# Swapping side chains on a nanobody, step by step

The target is a bacterial formylmethanofuran dehydrogenase subunit E domain-containing protein: MSDLQQIARSTAPIVLHDELAAFLGFTPHLSYTLEDAGKFAGHLCPTVATAFEMARRALLELWADQTPERGHIKVDVASQPDSFANGPLAQVIGFVTGAAGVTGFKGIAGRFNRQNLLHFDANLTPFGSVTFTRTDTGAAVRISALGERIPGEPDMAPNMRAALSGDAEALRRFQAAWARRVKFVVEHPEQILDVQHLNPTGSRS

The starting binder is a 115-residue nanobody: QVQLVESGGALVQPGGSLRLSCAASGFTIIIPYMRWYRQAPGKEREWVAGMNLVNSDISYEDSVKGRFTISRDDARNTVYLQMNSLKPEDTAVYYCNVRTLRQYWGQGTQVTVSS

Co-folded model of the target and the binder:
């Protein structure tokens, strides 16, 4: 098992109650692993891990010691969908929270709608932040990813280039450095996430 | 109040067996995952095994795979670590860990494998 595979499997999942899944007789509780997020995104990188931990932190801030309800979260991502890492970030957050755009599940008999819960807003700041709002209470939190706080790996880029040219030892060193960056995110999310509680009207409190 | 209580640590000879227990109490939400970590003197704490309590998936660190077995008793809200074929390098303080939306650690139980 590679270092990255071990990190993906050893990271605690996020569990949510999902009233739609319960209603349809699938399961009342959904468990989302970091490995699941990696499969969904097609790769496991610091951005995918950060998105996963942003979702976990938002659910903590909004539900505290209660099981979160999937699909009861509005997600507003700062900047455009195609800005830098916003694509993978939003995909993972939507995967966990159930928040979707216009292509989301339309619901059943006016219930369980997943549409219009995930948006991109060019006017939100700072870049790299996501605002999570409970749709039932209006409680909101803004979480910013401070990726620069992940310890640097100065040999990672040279090793990556050498690996792409067939250097197997450089490949092992690159993969180890990559895994260390992902590991830092999931083990020390408090060092890379900034949390700002908002009023129900979205103003800073 | 949330508590994690480990038990079962002891001194054993190489090749021996132990069963560790981790009893969880005071949680108001579903415990999604229970993990075992260990820390040998002078080393970083390392992950050993984990069980997803929602779907029953189990994972082991490579050096313990085939020797250690994690299991659960839902009626007692307890997870076990059966450790067989113990080696001197398994000597460590073993910690139970639960991560819900918050992270919780037990106080640890000492396992010593020595002739």
């Amino acid at each position: 098992m590679s270092d990255l595979q071990q990190i993906a499997r050893s990271t605690a999942p996020i569990v949510l109650h999902d009233e739609l899944a319960a209603f349809l007789g699938f399961t009342p509780h959904l468990s989302y692993t970091l490995e699941d997020a990696g499969k969904f995104a097609g790769h496991l990188c610091p951005t995918v891990a950060t998105a996963f931990e942003m979702a976990r932190r938002a659910l903590l801030e909004l539900w505290a010691d209660q099981t979160p309800e999937r699909g009861h979260i509005k997600v507003d991502v700062a900047s455009q969908p195609d800005s830098f890492a916003n694509g993978p970030l939003a995909q993972v957050i939507g995967f966990v929270t159930g928040a979707a755009g216009v292509t989301g599940f339309k619901g059943i008999a006016g219930r369980f709608n997943r549409q219009n819960l995930l948006h991109f807003d060019a006017n939100l700041t700072p870049f790299g932040s996501v605002t999570f709002t409970r749709t039932d209470t209006g409680a909101a939190v803004r979480i910013s990813a401070l990726g620069e706080r992940i310890p640097g790996e100065p040999d990672m880029a040279p090793n990556m280039r050498a690996a792409l040219s067939g250097d197997a030892e450089a490949l092992r060193r690159f993969q180890a450095a990559w895994a260390r960056r992902v590991k830092f995110v999931v083990e020390h999310p408090e060092q890379i996430l900034d949390v700002q509680h908002l009023n129900p009207t979205g103003s800073r409190s | 109040q949330v508590q994690l209580v480990e038990s079962g640590g002891a001194l054993v000879q190489p090749g021996g067996s132990l069963r560790l227990s981790c009893a969880a109490s005071g949680f108001t939400i579903i415990i999604p995952y229970m993990r075992w970590y260990r820390q040998a003197p002078g080393k970083e704490r390392e992950w050993v095994a984990g069980m997803n309590l929602v779907n029953s998936d189990i994972s082991y660190e490579d050096s313990v795979k085939g020797r250690f077995t994690i299991s659960r008793d839902d009626a007692r809200n307890t997870v076990y670590l059966q450790m067989n074929s113990l080696k001197p390098e398994d000597t460590a303080v073993y910690y139970c860990n639960v991560r819900t939306l918050r992270q919780y650690w037990g106080q640890g139980t000492q396992v010593t494998v020595s002739s």

The site includes the target's Arg9 to Val15 stretch, strand residues His29 and Ser31, a helix bearing Arg56, Leu59 and Leu60, and the loop from Ala64 to Pro68. Numbering runs sequentially along each chain, without an antibody scheme. Every structure and binding effect here is computed, not measured.

## I58T

The binder's Ile58, in CDR2, has no lasting contact with the target. Is binding gained or reduced with I58T?

Neither: predicted binding is about the same, and the starting design remains the current lead. Thr58 doesn't engage the target either, which probably explains the indifference, although contacts shift elsewhere.

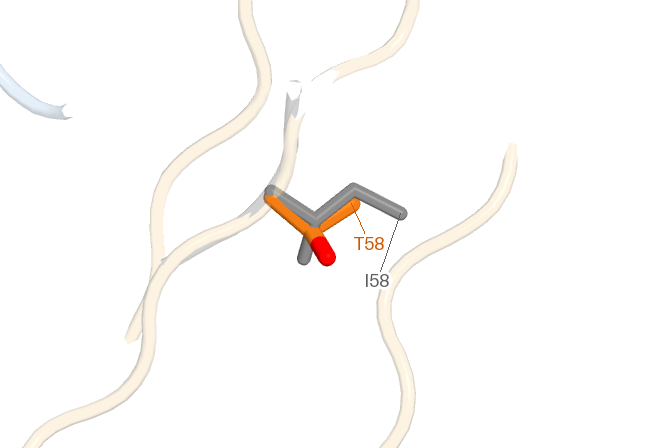
I58T, with the old side chain (gray) overlaid on the new (orange); target residues, blue in other close-ups, are too distant to appear. Dashes in these pictures mark polar contacts in a single prediction; the text counts only contacts that most of the models share.

## I29V

In CDR1, Ile29 rests against the target's Asp65, Gln66 and Thr67. Would a colleague be right to expect poorer binding from I29V?

No, modelled binding is comparable, and Ile29 stays. Valine reaches only Gln66, suggesting that the other contacts add little.

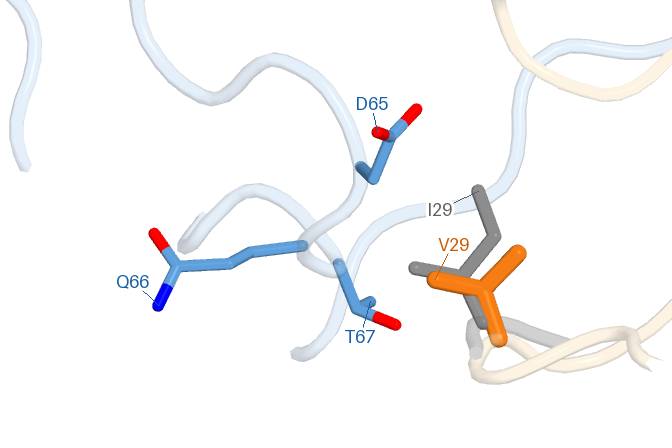
I29V beside target Asp65, Gln66 and Thr67.

## T100D

The binder's Thr100, in CDR3, just grazes target Arg56. Does T100D make the association less stable?

Yes, it is predicted to be less stable. Aspartate near arginine sounds attractive, but this variant has no reliable modelled placement, so contacts can't explain the loss.

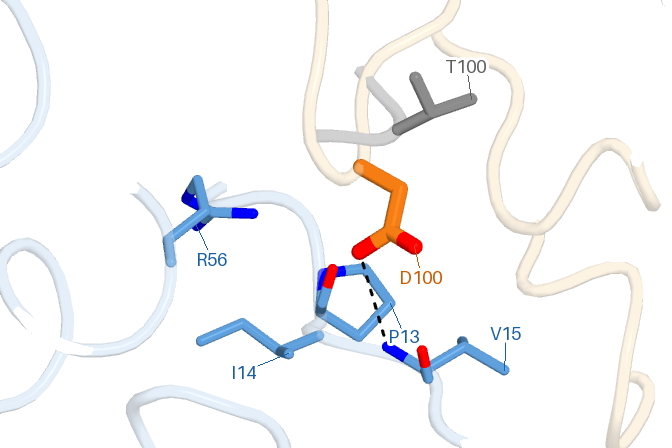
T100D with target Pro13, Ile14, Val15 and Arg56.

## L101V

Leu101 in CDR3 nestles against a hydrophobic patch formed by the target's Leu59, Leu60 and Pro68. Does L101V strengthen or weaken binding?

It weakens predicted binding. The resulting structure is uncertain, but the shorter valine may simply fail to fill the patch.

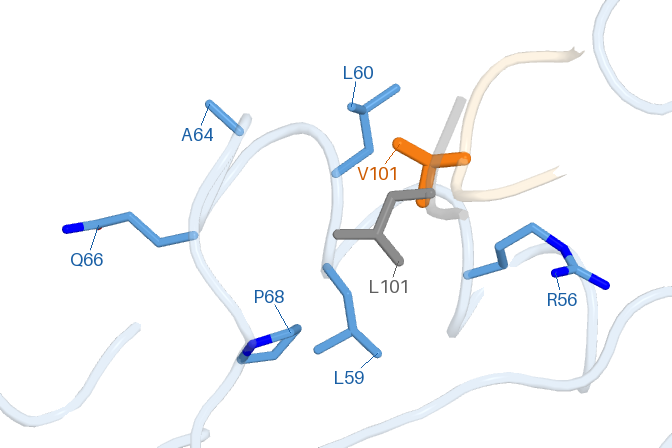
L101V with target residues including Leu59, Leu60 and Pro68.

## Y33M

Tyr33 in CDR1 hydrogen-bonds to the backbone of target Arg9 and leans on Ala12 and Pro13. Is it true that Y33M binds more poorly than the current lead?

No, it is predicted to bind far more strongly, and it becomes the current lead. Met33 gives up the hydrogen bond but lies along target Ser10, Thr11, Ala12 and Pro13. A flexible chain probably follows this surface better than a rigid ring does. Among other shifts, binder Pro32 picks up target Pro13, while binder Asn52 loses its hydrogen bond to target Ser31.

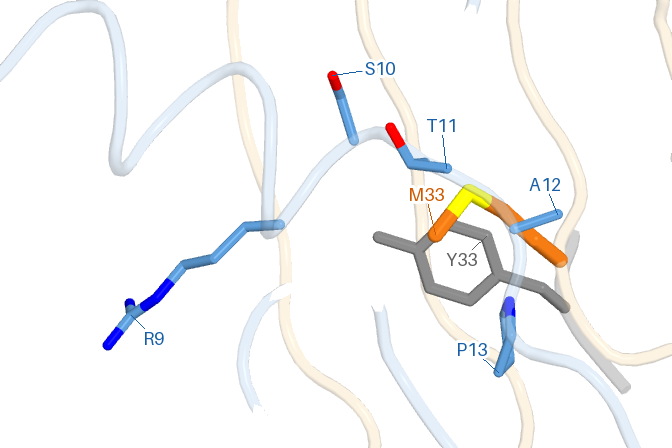
Y33M beside the target stretch from Arg9 to Pro13.

## P32V

Next door in CDR1, Pro32 now touches the target's Pro13 and Val15. Does P32V destabilize the complex?

Yes, predicted stability falls sharply. Valine touches the same residues, so contacts alone don't account for it. Proline's restricted backbone may hold CDR1 in a shape that fits.

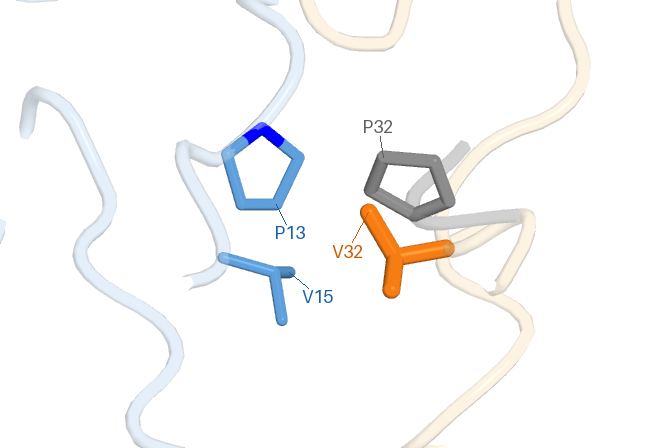
P32V with target Pro13 and Val15.

## I29V alongside Met33

In the current lead, Ile29 contacts just Gln66 on the target. Is binding gained or reduced with I29V in this setting?

Again neither, by prediction, and the swap is not kept. Val29 touches target Gln66 and Thr67, so a smaller hydrophobic residue seems to serve equally well.

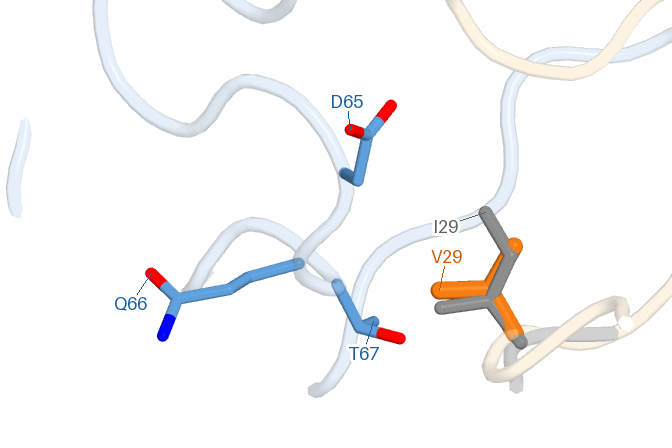
I29V in the Met33 binder, near target Asp65, Gln66 and Thr67.

## R102V

Arg102 in CDR3 lies against target Leu60 and forms a salt bridge with Asp65. Suppose a colleague expects R102V to bind more poorly: does the prediction agree?

Yes, computed binding is weaker. Valine keeps the Leu60 contact but cannot pair with Asp65, and binder Met33 loses touch with target Ser10, Thr11 and Ala12. The salt bridge may help seat the whole nanobody.

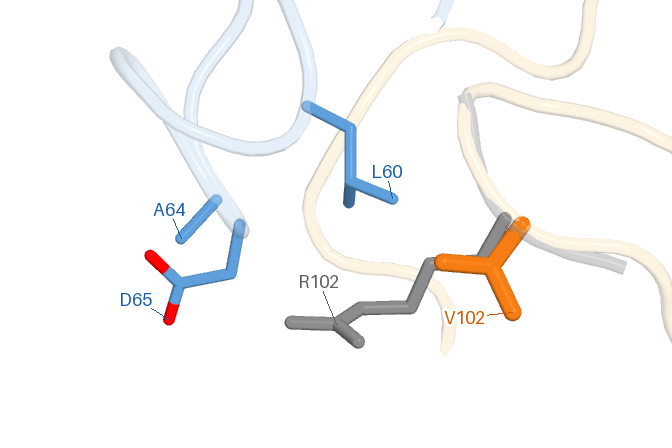
R102V with target Leu60, Ala64 and Asp65.

## L101Y

This step returns to binder Leu101 and its target partners Leu59, Leu60 and Pro68. Does L101Y loosen the association?

Yes, the modelled association is less stable. Tyrosine retains those partners and even adds a hydrogen bond to the backbone of target Val15. The contacts offer no clear cause, though the larger, flat ring may fit less comfortably.

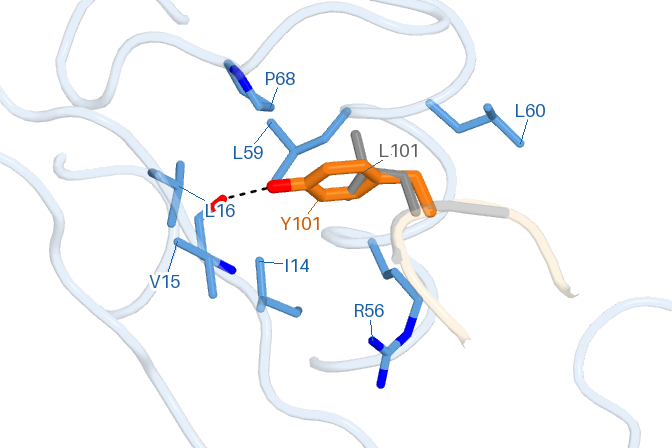
L101Y among target residues including Val15, Leu59, Leu60 and Pro68.

## I29R

The binder's Ile29 touches target Gln66, next to the acidic Asp65. Does binding rise or fall with I29R?

Predicted binding falls. Arg29 contacts Asp65 and hydrogen-bonds to the target backbone at Ala64 and Asp65, but forms no salt bridge. Those bonds may not repay the cost of drawing a charge out of water.

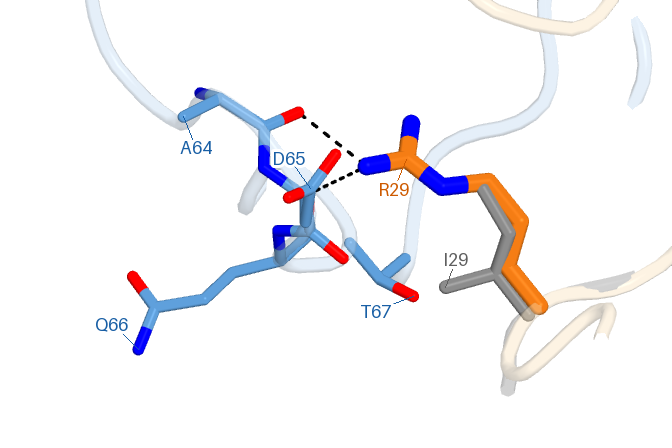
I29R beside the target loop from Ala64 to Thr67.

## T28Y

Thr28 in CDR1 only brushes target Asp65 in the current lead. Is it fair to suspect that T28Y binds more poorly?

Yes, it is predicted to. Tyr28 finds no steady partner on the target, so the cause is unclear; its bulk may disturb the binder's loop.

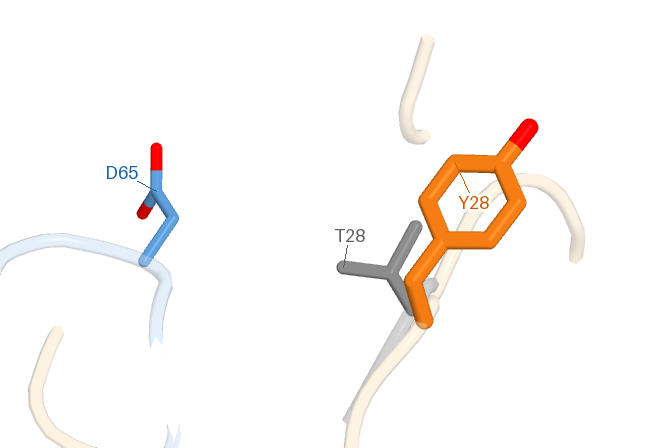
T28Y near target Asp65.

## L101D

Binder Leu101 still covers the target's Leu59, Leu60 and Pro68. Is the complex less stable with L101D?

Yes, far less stable in the prediction. Asp101 holds on to Leu60 alone, and binder Met33 slips off target Ser10, Thr11 and Ala12, although some contacts return elsewhere. A short, charged side chain is probably a poor match for this oily patch.

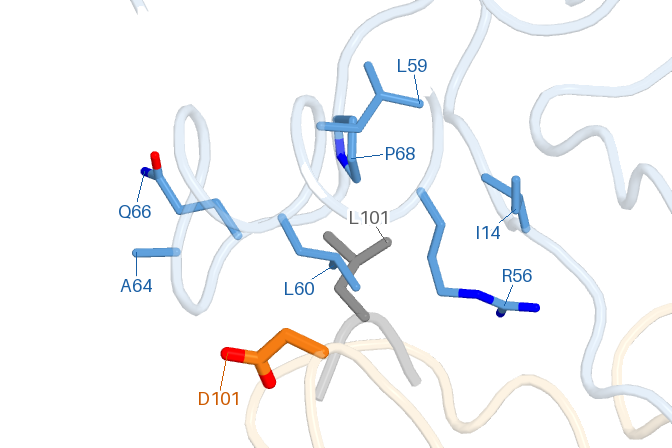
L101D with target residues including Arg56, Leu59, Leu60 and Pro68.

## I29K

Here lysine replaces binder Ile29, the neighbour of target Gln66. Is binding gained or reduced with I29K?

Reduced, according to the prediction, even though Lys29 still touches Gln66. Together with the arginine and valine results, this suggests that the position prefers a compact hydrophobic side chain to a long, positive one.

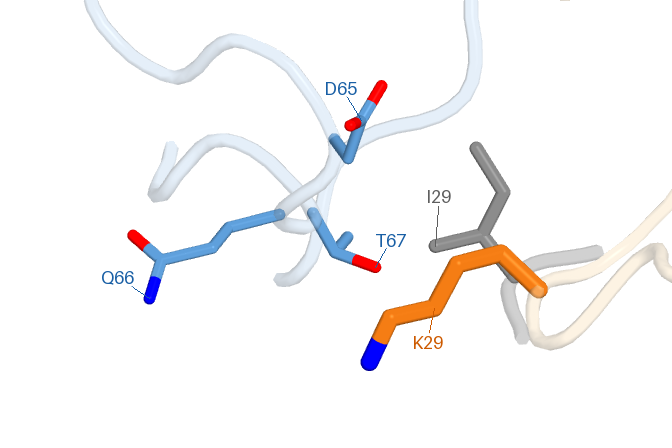
I29K near target Asp65, Gln66 and Thr67.

## M33W

The binder's Met33 runs along the target from Ser10 to Pro13. Would a colleague be right that M33W binds more poorly?

Yes, predicted binding is much weaker. No trustworthy bound arrangement emerges, so the new contacts are unknown. With tyrosine also trailing methionine, this spot appears ill suited to bulky aromatic rings.

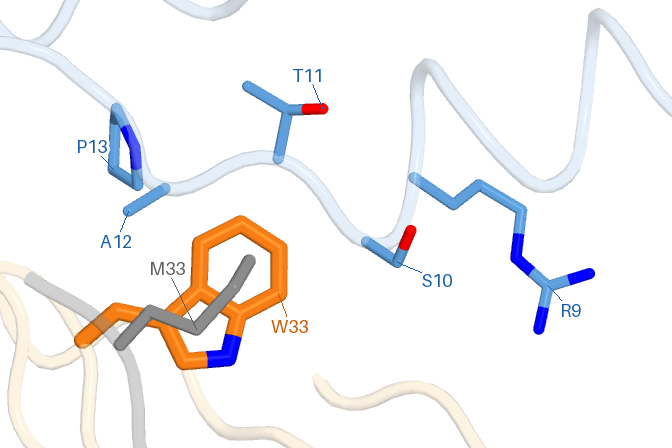
M33W with target Arg9 through Pro13.

## R99E

Arg99 in CDR3 touches the target's Ala12 and Arg56. It forms a salt bridge with target Glu53, while sitting close to Arg56's like charge. Does R99E make the association less stable?

No, the computed association is more stable, and this variant becomes the current lead. Glu99 keeps the Ala12 contact and trades the Glu53 bridge for one with Arg56. Turning repulsion into attraction is the likely benefit. Elsewhere, binder Ser59 now meets target Arg9, and binder Tyr104 hydrogen-bonds to target Asp65.

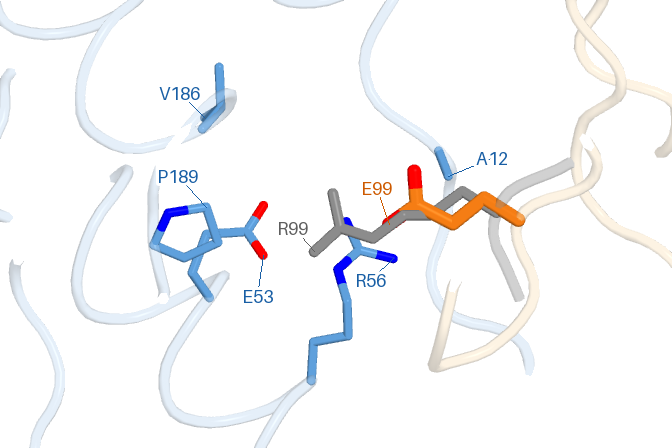
R99E with target residues including Ala12, Glu53 and Arg56.

## V54I

Val54 in CDR2 sits against target Ser31. Is it true that V54I binds more poorly than the current lead?

No, predicted binding is comparable, and Val54 stays. Isoleucine also reaches target Val15, but that extra contact seems to be worth little.

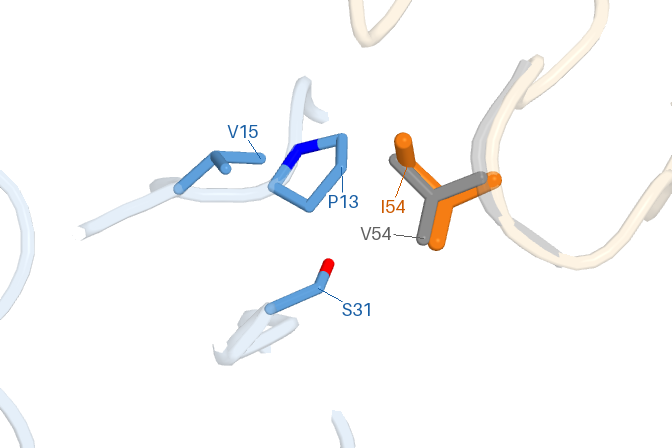
V54I with target Pro13, Val15 and Ser31.

## What this target wants

The best design carries Y33M/R99E and is predicted, with a confidently modelled interface, to bind far better than the start: QVQLVESGGALVQPGGSLRLSCAASGFTIIIPMMRWYRQAPGKEREWVAGMNLVNSDISYEDSVKGRFTISRDDARNTVYLQMNSLKPEDTAVYYCNVETLRQYWGQGTQVTVSS

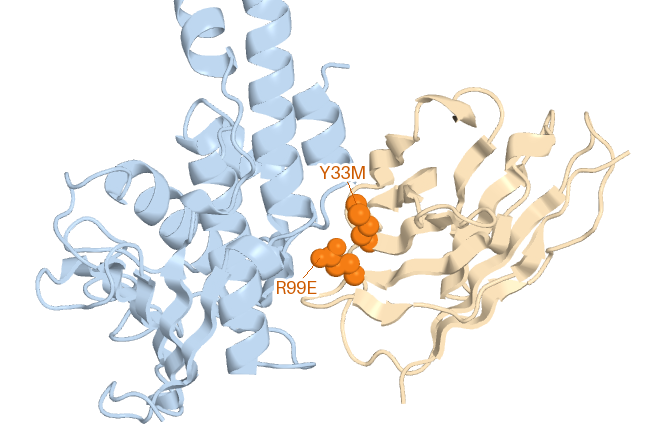
The whole complex, with the target pale blue, the binder pale orange and the Y33M/R99E side chains as orange spheres.

In CDR1, the predictions favor a flexible, nonpolar methionine at 33 along target Ser10 to Pro13, with proline beside it at 32. In CDR3, they favor leucine at 101 on the target's Leu59, Leu60 and Pro68, flanked by complementary charges: glutamate at 99 facing target Arg56, and arginine at 102 facing target Asp65. The binder tolerates valine at 29, isoleucine at 54 and threonine at 58 without clear gain.

The predictions disfavor bulky aromatics at binder positions 28 and 33, long positive side chains at 29, aspartate at 100, and valine at 32 or 102. At 101, valine and tyrosine both fall short of leucine, and aspartate falls much further. An extra hydrogen bond is no guarantee here: Tyr33, Tyr101 and Arg29 all bond to the target's backbone, yet each trails a nonpolar alternative in predicted binding.